Interviewer: The target is a VapC family toxin from an alphaproteobacterial type II toxin-antitoxin system: MITISFDSQQLHDDCVNLQRAEQLFGSISAEALVTFLSDAAAFENAGELIEFLDGQVGINFDDSLFVAIGSEYRAALVVVGRRFLRDANDRIVWDSVTRLKLVEISRLP

The starting binder is this nanobody: EVQLVESGGGLVQPGGSLRLSCAASGFTFRDYWMYWVRQAPGKGLEWVSEITTKGSLRKYPQSVRGRFTISRDNAKNTLYLQMNSLRPEDTAVYYCAKENGGGFFYIYNLEQLVRGQGTLVTVSS

In silico complex, binder last:
């Protein structure tokens, strides 16, 4: 099971309260955000989540994940904790990742 | 035209400090993650720090953690790197870099970042 934490209480409240999310991001993006959070929690690990999201997710060189949230926003997530593996090239074994932290919702640049 | 102009490099003794600045123009600075990357003589690019659009998250590789601090001033379109406790192995050209925005196809290659011309930092006795 994937666990998603939030970088702050305000960010948590902005994302998990549908009415608040709608005020901040609009109804389409707010629904996409709630769907993403629900879908992420249903997967066993980040590898499965990334595969499911396919072209809706990017992996940055610093191992951050950028996830499209509707057409106008993105969520940025980072790996947290120490209970994950790295391969011989020091790249994350995403199937070993079960803890992510949402650090930012921002407009797509 | 995107422009990133680094300054503040120079010669410093081990244990010393420097503050690098990067003036940004030609794009909406406050909407982009920004980075510092460096290239030591004869080596490839190494990321040194990153900062989110509002500065809520700042990340560093282990090699500089606790010694370097990234910051930004979105009102002045300026990125900073405070470097403390400098070591000879920190000798490099330091580049201000902008995320390549607009897509979710990130490549694990730092060369894809939009970089300025760089500023040389030399740490030597």
């Amino acid at each position: 099971m994937i666990t998603i934490s939030f970088d702050s209480q305000q960010l948590h409240d902005d994302c998990v309260n549908l009415q608040r999310a709608e005020q901040l991001f609009g109804s389409i993006s707010a629904e996409a955000l709630v769907t993403f959070l629900s879908d992420a929690a249903a997967f066993e690990n980040a590898g499965e989540l990334i595969e499911f999201l396919d072209g809706q997710v990017g992996i940055n060189f610093d191992d951050s994940l950028f996830v499209a949230i509707g057409s106008e926003y993105r969520a940025a997530l980072v790996v947290v904790g120490r209970r994950f593996l790295r391969d011989a090239n020091d790249r994350i074994v995403w199937d070993s990742v079960t803890r992510l932290k949402l650090v930012e919702i921002s407009r797509l640049p | 035209e995107v422009q990133l102009v680094e300054s503040g490099g120079g010669l410093v003794q081990p244990g010393g400090s420097l503050r690098l600045s990067c003036a940004a123009s030609g794009f909406t600075f406050r909407d982009y993650w920004m980075y510092w990357v460096r290239q030591a003589p004869g080596k490839g690019l190494e990321w040194v720090s990153e900062i989110t659009t509002k500065g809520s998250l700042r990340k560093y590789p282990q090699s500089v953690r606790g010694r370097f601090t990234i910051s930004r001033d979105n009102a002045k379109n300026t990125l900073y790197l405070q470097m403390n406790s400098l070591r000879p192995e920190d000798t490099a050209v330091y580049y201000c870099a902008k995320e390549n925005g607009g897509g979710f196809f990130y490549i694990y290659n730092l060369e894809q970042l939009v970089r300025g011309q760089g500023t040389l930092v030399t740490v030597s006795s």

Where do they meet?

Designer: Along target strands and nearby loops. Binder Tyr35, Trp47, Leu110 and Leu113 surround target Phe61, CDR2 meets target Glu104, and binder Glu99 pairs with target Arg74. Numbering is sequential, not an antibody scheme. Every structure and outcome here is computed rather than measured.

Interviewer: How does predicted affinity change with T52S, T53P and Y108I?

Designer: It rises, and this mutant becomes the running best. In CDR2, Ser52 gains a hydrogen bond to target Glu104, while Pro53 gives up threonine's bonds there and rests against target Ser106. In CDR3, Ile108 trades target Ile59 for Phe61, a suitable hydrophobic partner. No single substitution can take the credit.

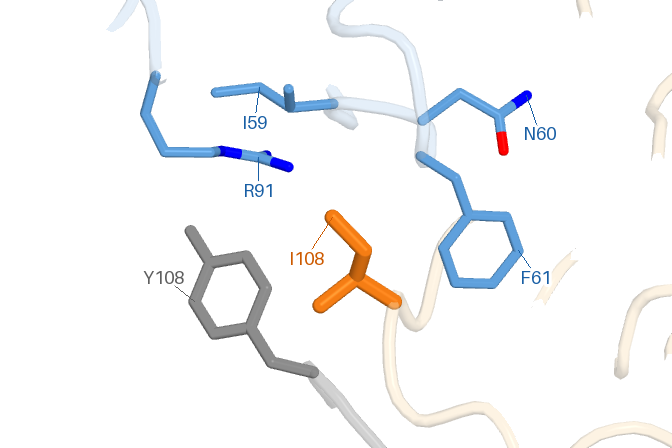
Y108I beside target Ile59, Asn60 and Phe61, with the old side chain gray, the new one orange and target residues blue. Throughout, dashed lines are the polar contacts of just the one model drawn; some don't hold up in repeat predictions, and the text doesn't count them.

Interviewer: Do S52N, G55K and L57G compromise recognition?

Designer: Yes, severely: no reliable complex is predicted. Binder Ser52 and the Gly55 backbone normally bond to target Glu104, while binder Leu57 covers target Val78 and Val103. The mutant may both distort the turn and strip away hydrophobic packing.

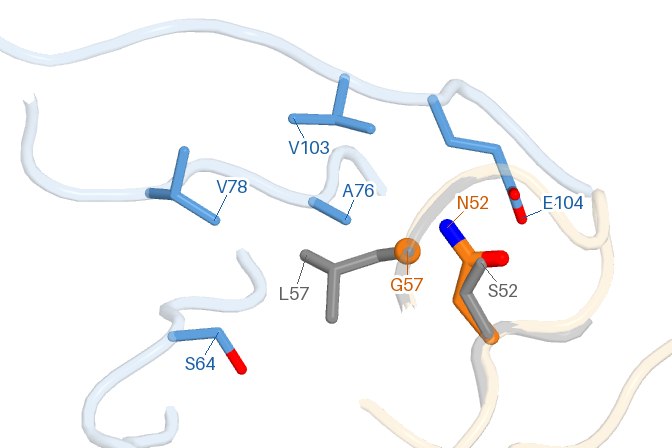
L57G and S52N near target Val78, Val103 and Glu104.

Interviewer: After Y35A, G55S and L57V, does predicted binding go down?

Designer: Yes, sharply, leaving the binder's placement uncertain. Alanine cannot reproduce tyrosine's hydrogen bond to target Asn60 or its ring packing against Phe61, though the CDR2 substitutions may also contribute.

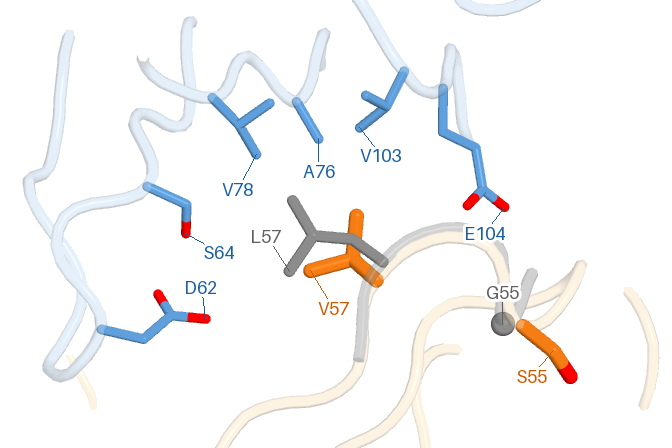
L57V and G55S near target Val78, Val103 and Glu104.

Interviewer: Describe the change in predicted affinity from E99N.

Designer: It falls steeply, with no dependable binding arrangement. Shorter, neutral asparagine cannot keep the salt bridge from CDR3 to target Arg74, suggesting that this charge pair is an anchor.

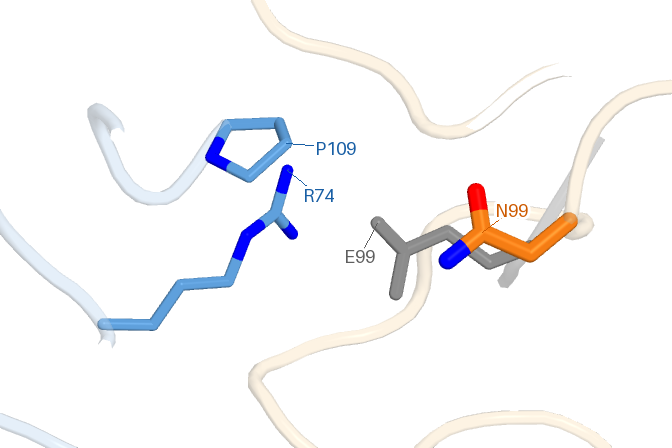
E99N beside target Arg74 and Pro109.

Interviewer: Does F105M compromise recognition?

Designer: No, predicted recognition is about the same, so the running best stands. Binder Phe105 only grazes target Gly55, Val57 and Gly58, and methionine finds no lasting partner. Binder Tyr106 also leaves target Ile59, apparently at little cost.

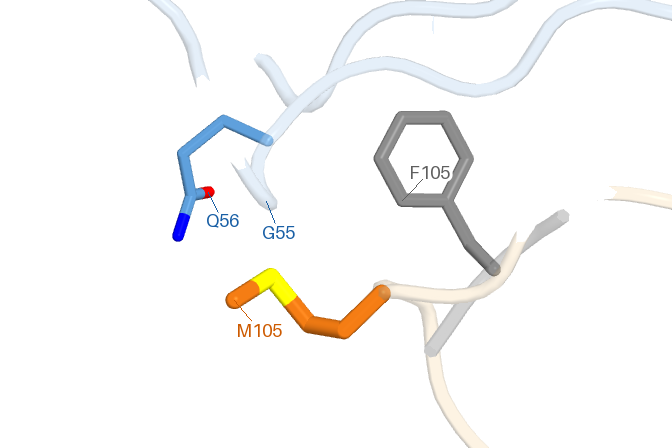
F105M near target Gly55 and Gln56.

Interviewer: With D31E, S52I and Y106L, does predicted binding drop?

Designer: Yes, greatly, and no convincing complex emerges. Ile52 lacks the hydroxyl that bonds to target Glu104. The other substitutions may disturb CDR1 against target Arg74 and Pro109, and CDR3 against target Ile59.

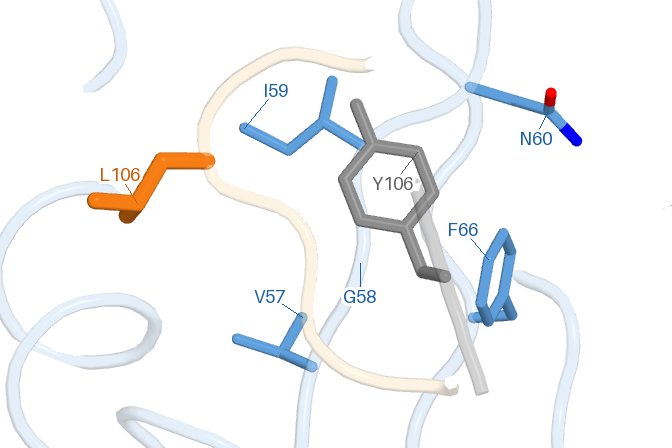
Y106L near target Gly58, Ile59 and Asn60.

Interviewer: What happens to predicted affinity with S52T, P53T and Q112K?

Designer: It falls a long way. Binder Thr53 recovers its hydrogen bonds to target Glu104, but position 52 loses its own, and binder Asp31 leaves target Arg74 and Pro109. Position 112 has no stable contact either way. That hints that serine and proline suit this turn, though the added charge could matter too.

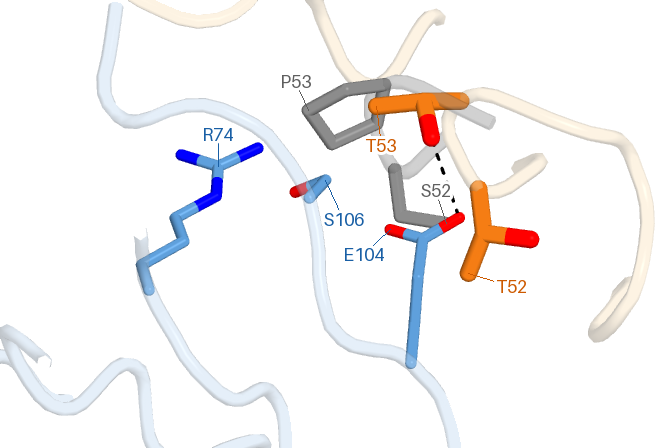
P53T and S52T beside target Arg74, Glu104 and Ser106.

Interviewer: Is recognition compromised by Y35D, S56Y and L110W?

Designer: Yes, badly, with no trustworthy fit predicted. Binder Ser56 holds target Glu104 through backbone and side chain, where tyrosine may be too bulky. The other substitutions bring charge and bulk to the hydrophobic cluster around target Phe61.

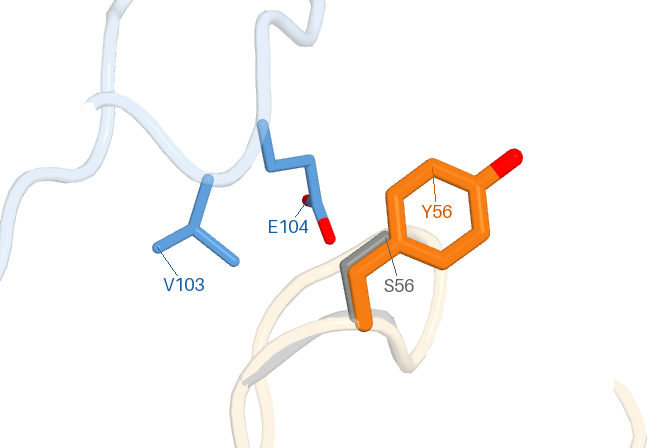
S56Y beside target Val103 and Glu104.

Interviewer: Does predicted binding go down after E50R?

Designer: Yes, it goes down. Arginine keeps a hydrogen bond to target Ser64 and adds a salt bridge to Asp62. However, target Asn60 loses its packing with binder Trp33 and its bond to Tyr35, and binder Leu113 leaves target Phe61. Those losses may outweigh the new charge pair here.

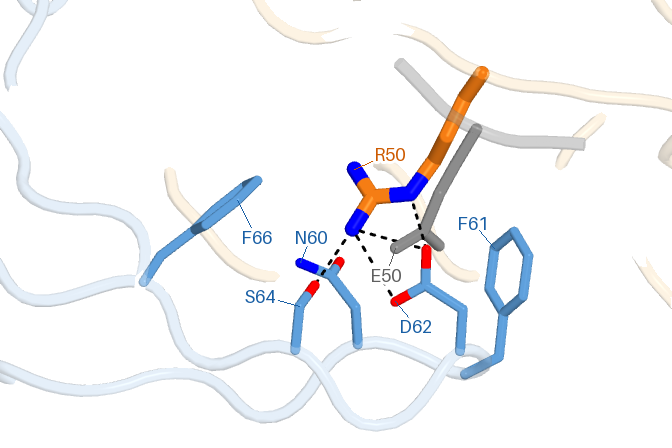
E50R among target Asn60, Phe61, Asp62 and Ser64.

Interviewer: Describe the predicted affinity after E50L, P53L and E99R.

Designer: It falls heavily, and the complex is unresolved. Binder Arg99 would face a like charge in target Arg74, leucine at 50 cannot hydrogen-bond to target Ser64, and the proline against target Ser106 is gone. Given E99N, losing the acid could be enough.

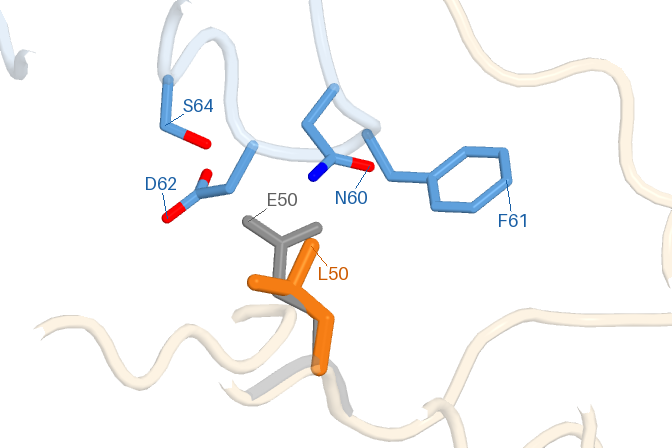
E50L among target Asn60, Phe61, Asp62 and Ser64.

Interviewer: Do S52R, F105Y and L110F compromise recognition?

Designer: Yes, predicted recognition is far poorer, with no settled orientation. Arginine complements target Glu104 in charge but may not fit serine's space, and binder Phe110 could crowd target Phe61.

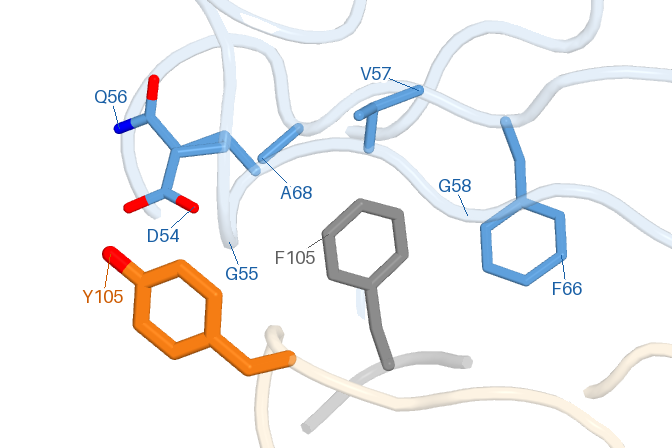
F105Y near target Gly55, Val57 and Gly58.

Interviewer: After W33T, S52D and F105Y, is binding expected to weaken?

Designer: Yes, drastically, and no credible complex remains. Binder Asp52 probably repels target Glu104, while W33T removes a broad ring lying against target Asn60, Phe66 and Ala76.

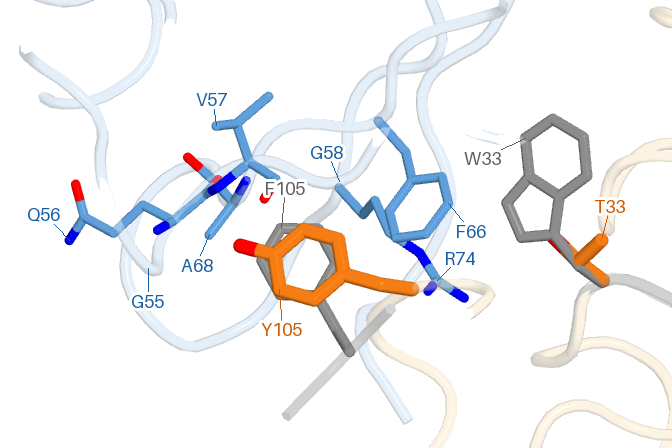
F105Y and W33T near target Val57, Gly58, Phe66 and Arg74.

Interviewer: How does predicted affinity respond to S52E, S56K and I108V?

Designer: It falls sharply, without a reliable placement. Both serines that bond to target Glu104 become long, charged residues, and valine offers target Phe61 less surface. Their effects cannot be separated.

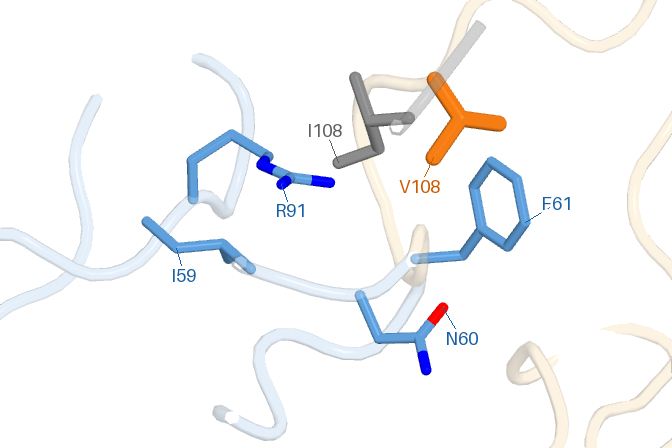
I108V beside target Ile59, Asn60 and Phe61.

Interviewer: Do E50R, K54F and F105M compromise recognition?

Designer: No, predicted recognition improves, and all three enter the running best. Binder Arg50 forms a salt bridge with target Asp62 and now leans on Phe61. Binder Phe54 keeps lysine's backbone bond to target Glu104 and its packing on Glu104 and Ser106, but loses the bond to Ile105. Binder Met105 just brushes target Asn60, and binder Trp33 loses its packing.

Alone, E50R hurts and F105M is neutral, so the gain plausibly comes from K54F or from the combination.

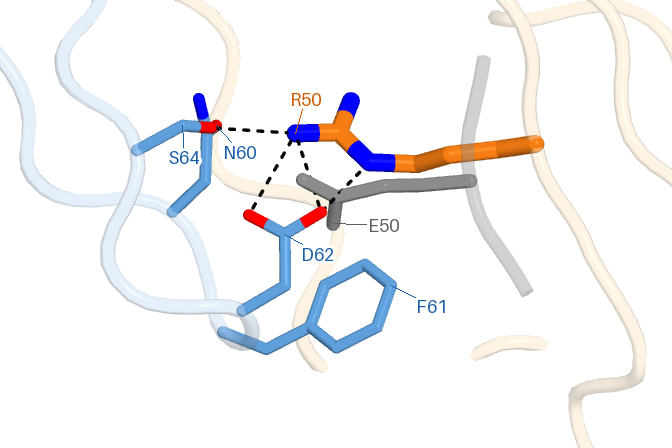
E50R beside target Asn60, Phe61, Asp62 and Ser64.

Interviewer: With F54S, does predicted binding go down?

Designer: Yes, a great deal, and the fit becomes uncertain. Serine could still offer the backbone bond, so the likelier loss is packing against target Glu104 and Ser106, which both lysine and phenylalanine are long enough to provide.

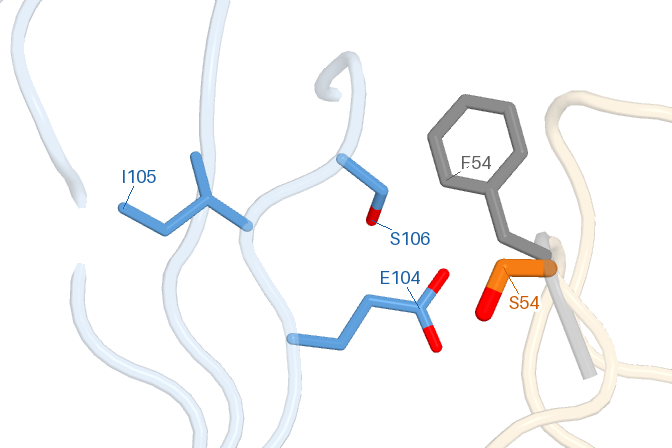
F54S beside target Glu104, Ile105 and Ser106.

Interviewer: Describe the change in predicted affinity from Y106K.

Designer: It rises, making this mutant the running best. Binder Tyr106 has no stable partner by now, whereas Lys106 forms a backbone-to-backbone hydrogen bond with target Phe61. The backbone of binder Gly102 also bonds to target Arg74, and binder Phe104 gains packing on target Ile59 and Asn60. The benefit seems to come from CDR3 settling differently, since no new charge pair appears.

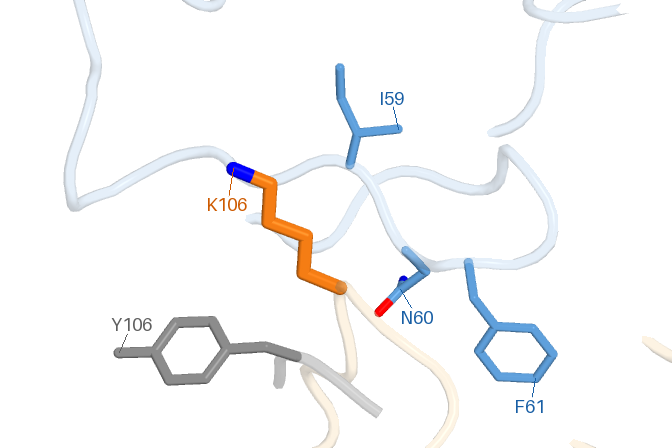
Y106K beside target Ile59, Asn60 and Phe61.

Interviewer: Which design is best overall?

Designer: That one, predicted to bind far better than the start. It carries E50R, T52S, T53P, K54F, F105M, Y106K and Y108I: EVQLVESGGGLVQPGGSLRLSCAASGFTFRDYWMYWVRQAPGKGLEWVSRISPFGSLRKYPQSVRGRFTISRDNAKNTLYLQMNSLRPEDTAVYYCAKENGGGFMKIINLEQLVRGQGTLVTVSS

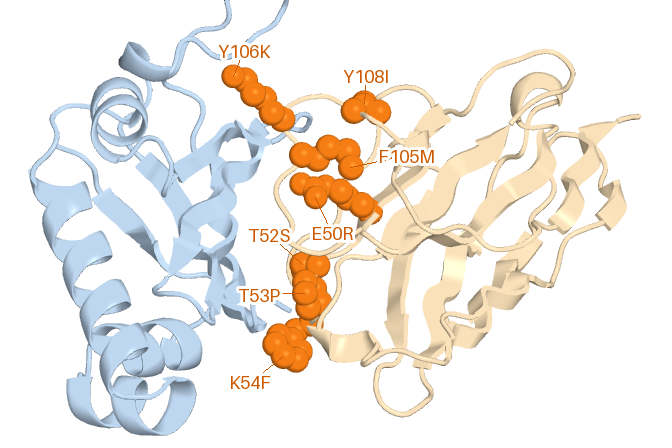
The final complex, with the target pale blue, the binder pale orange and side chains that differ from the start as orange spheres.

Interviewer: What does this target want from a binder?

Designer: Around target Glu104, the predictions favor a CDR2 turn with small hydroxyl side chains at 52 and 56, proline at 53, glycine at 55 and a side chain large enough to pack at 54. Opposite target Arg74, they favor glutamate at 99.

Around target Phe61, they favor hydrophobic cover from binder Tyr35, Trp47, Met105 and Ile108, plus backbone bonds from 105 and 106, with binder Phe104 lying against target Ile59 and Phe66. Binder Arg50 pairs with target Asp62, but is favored only alongside other substitutions.

They disfavor removing the acid at 99 or shrinking 54 to serine. Mutants that enlarge the serines, shorten binder Leu57 or replace binder Tyr35 also fare poorly, though that evidence comes only from combined substitutions.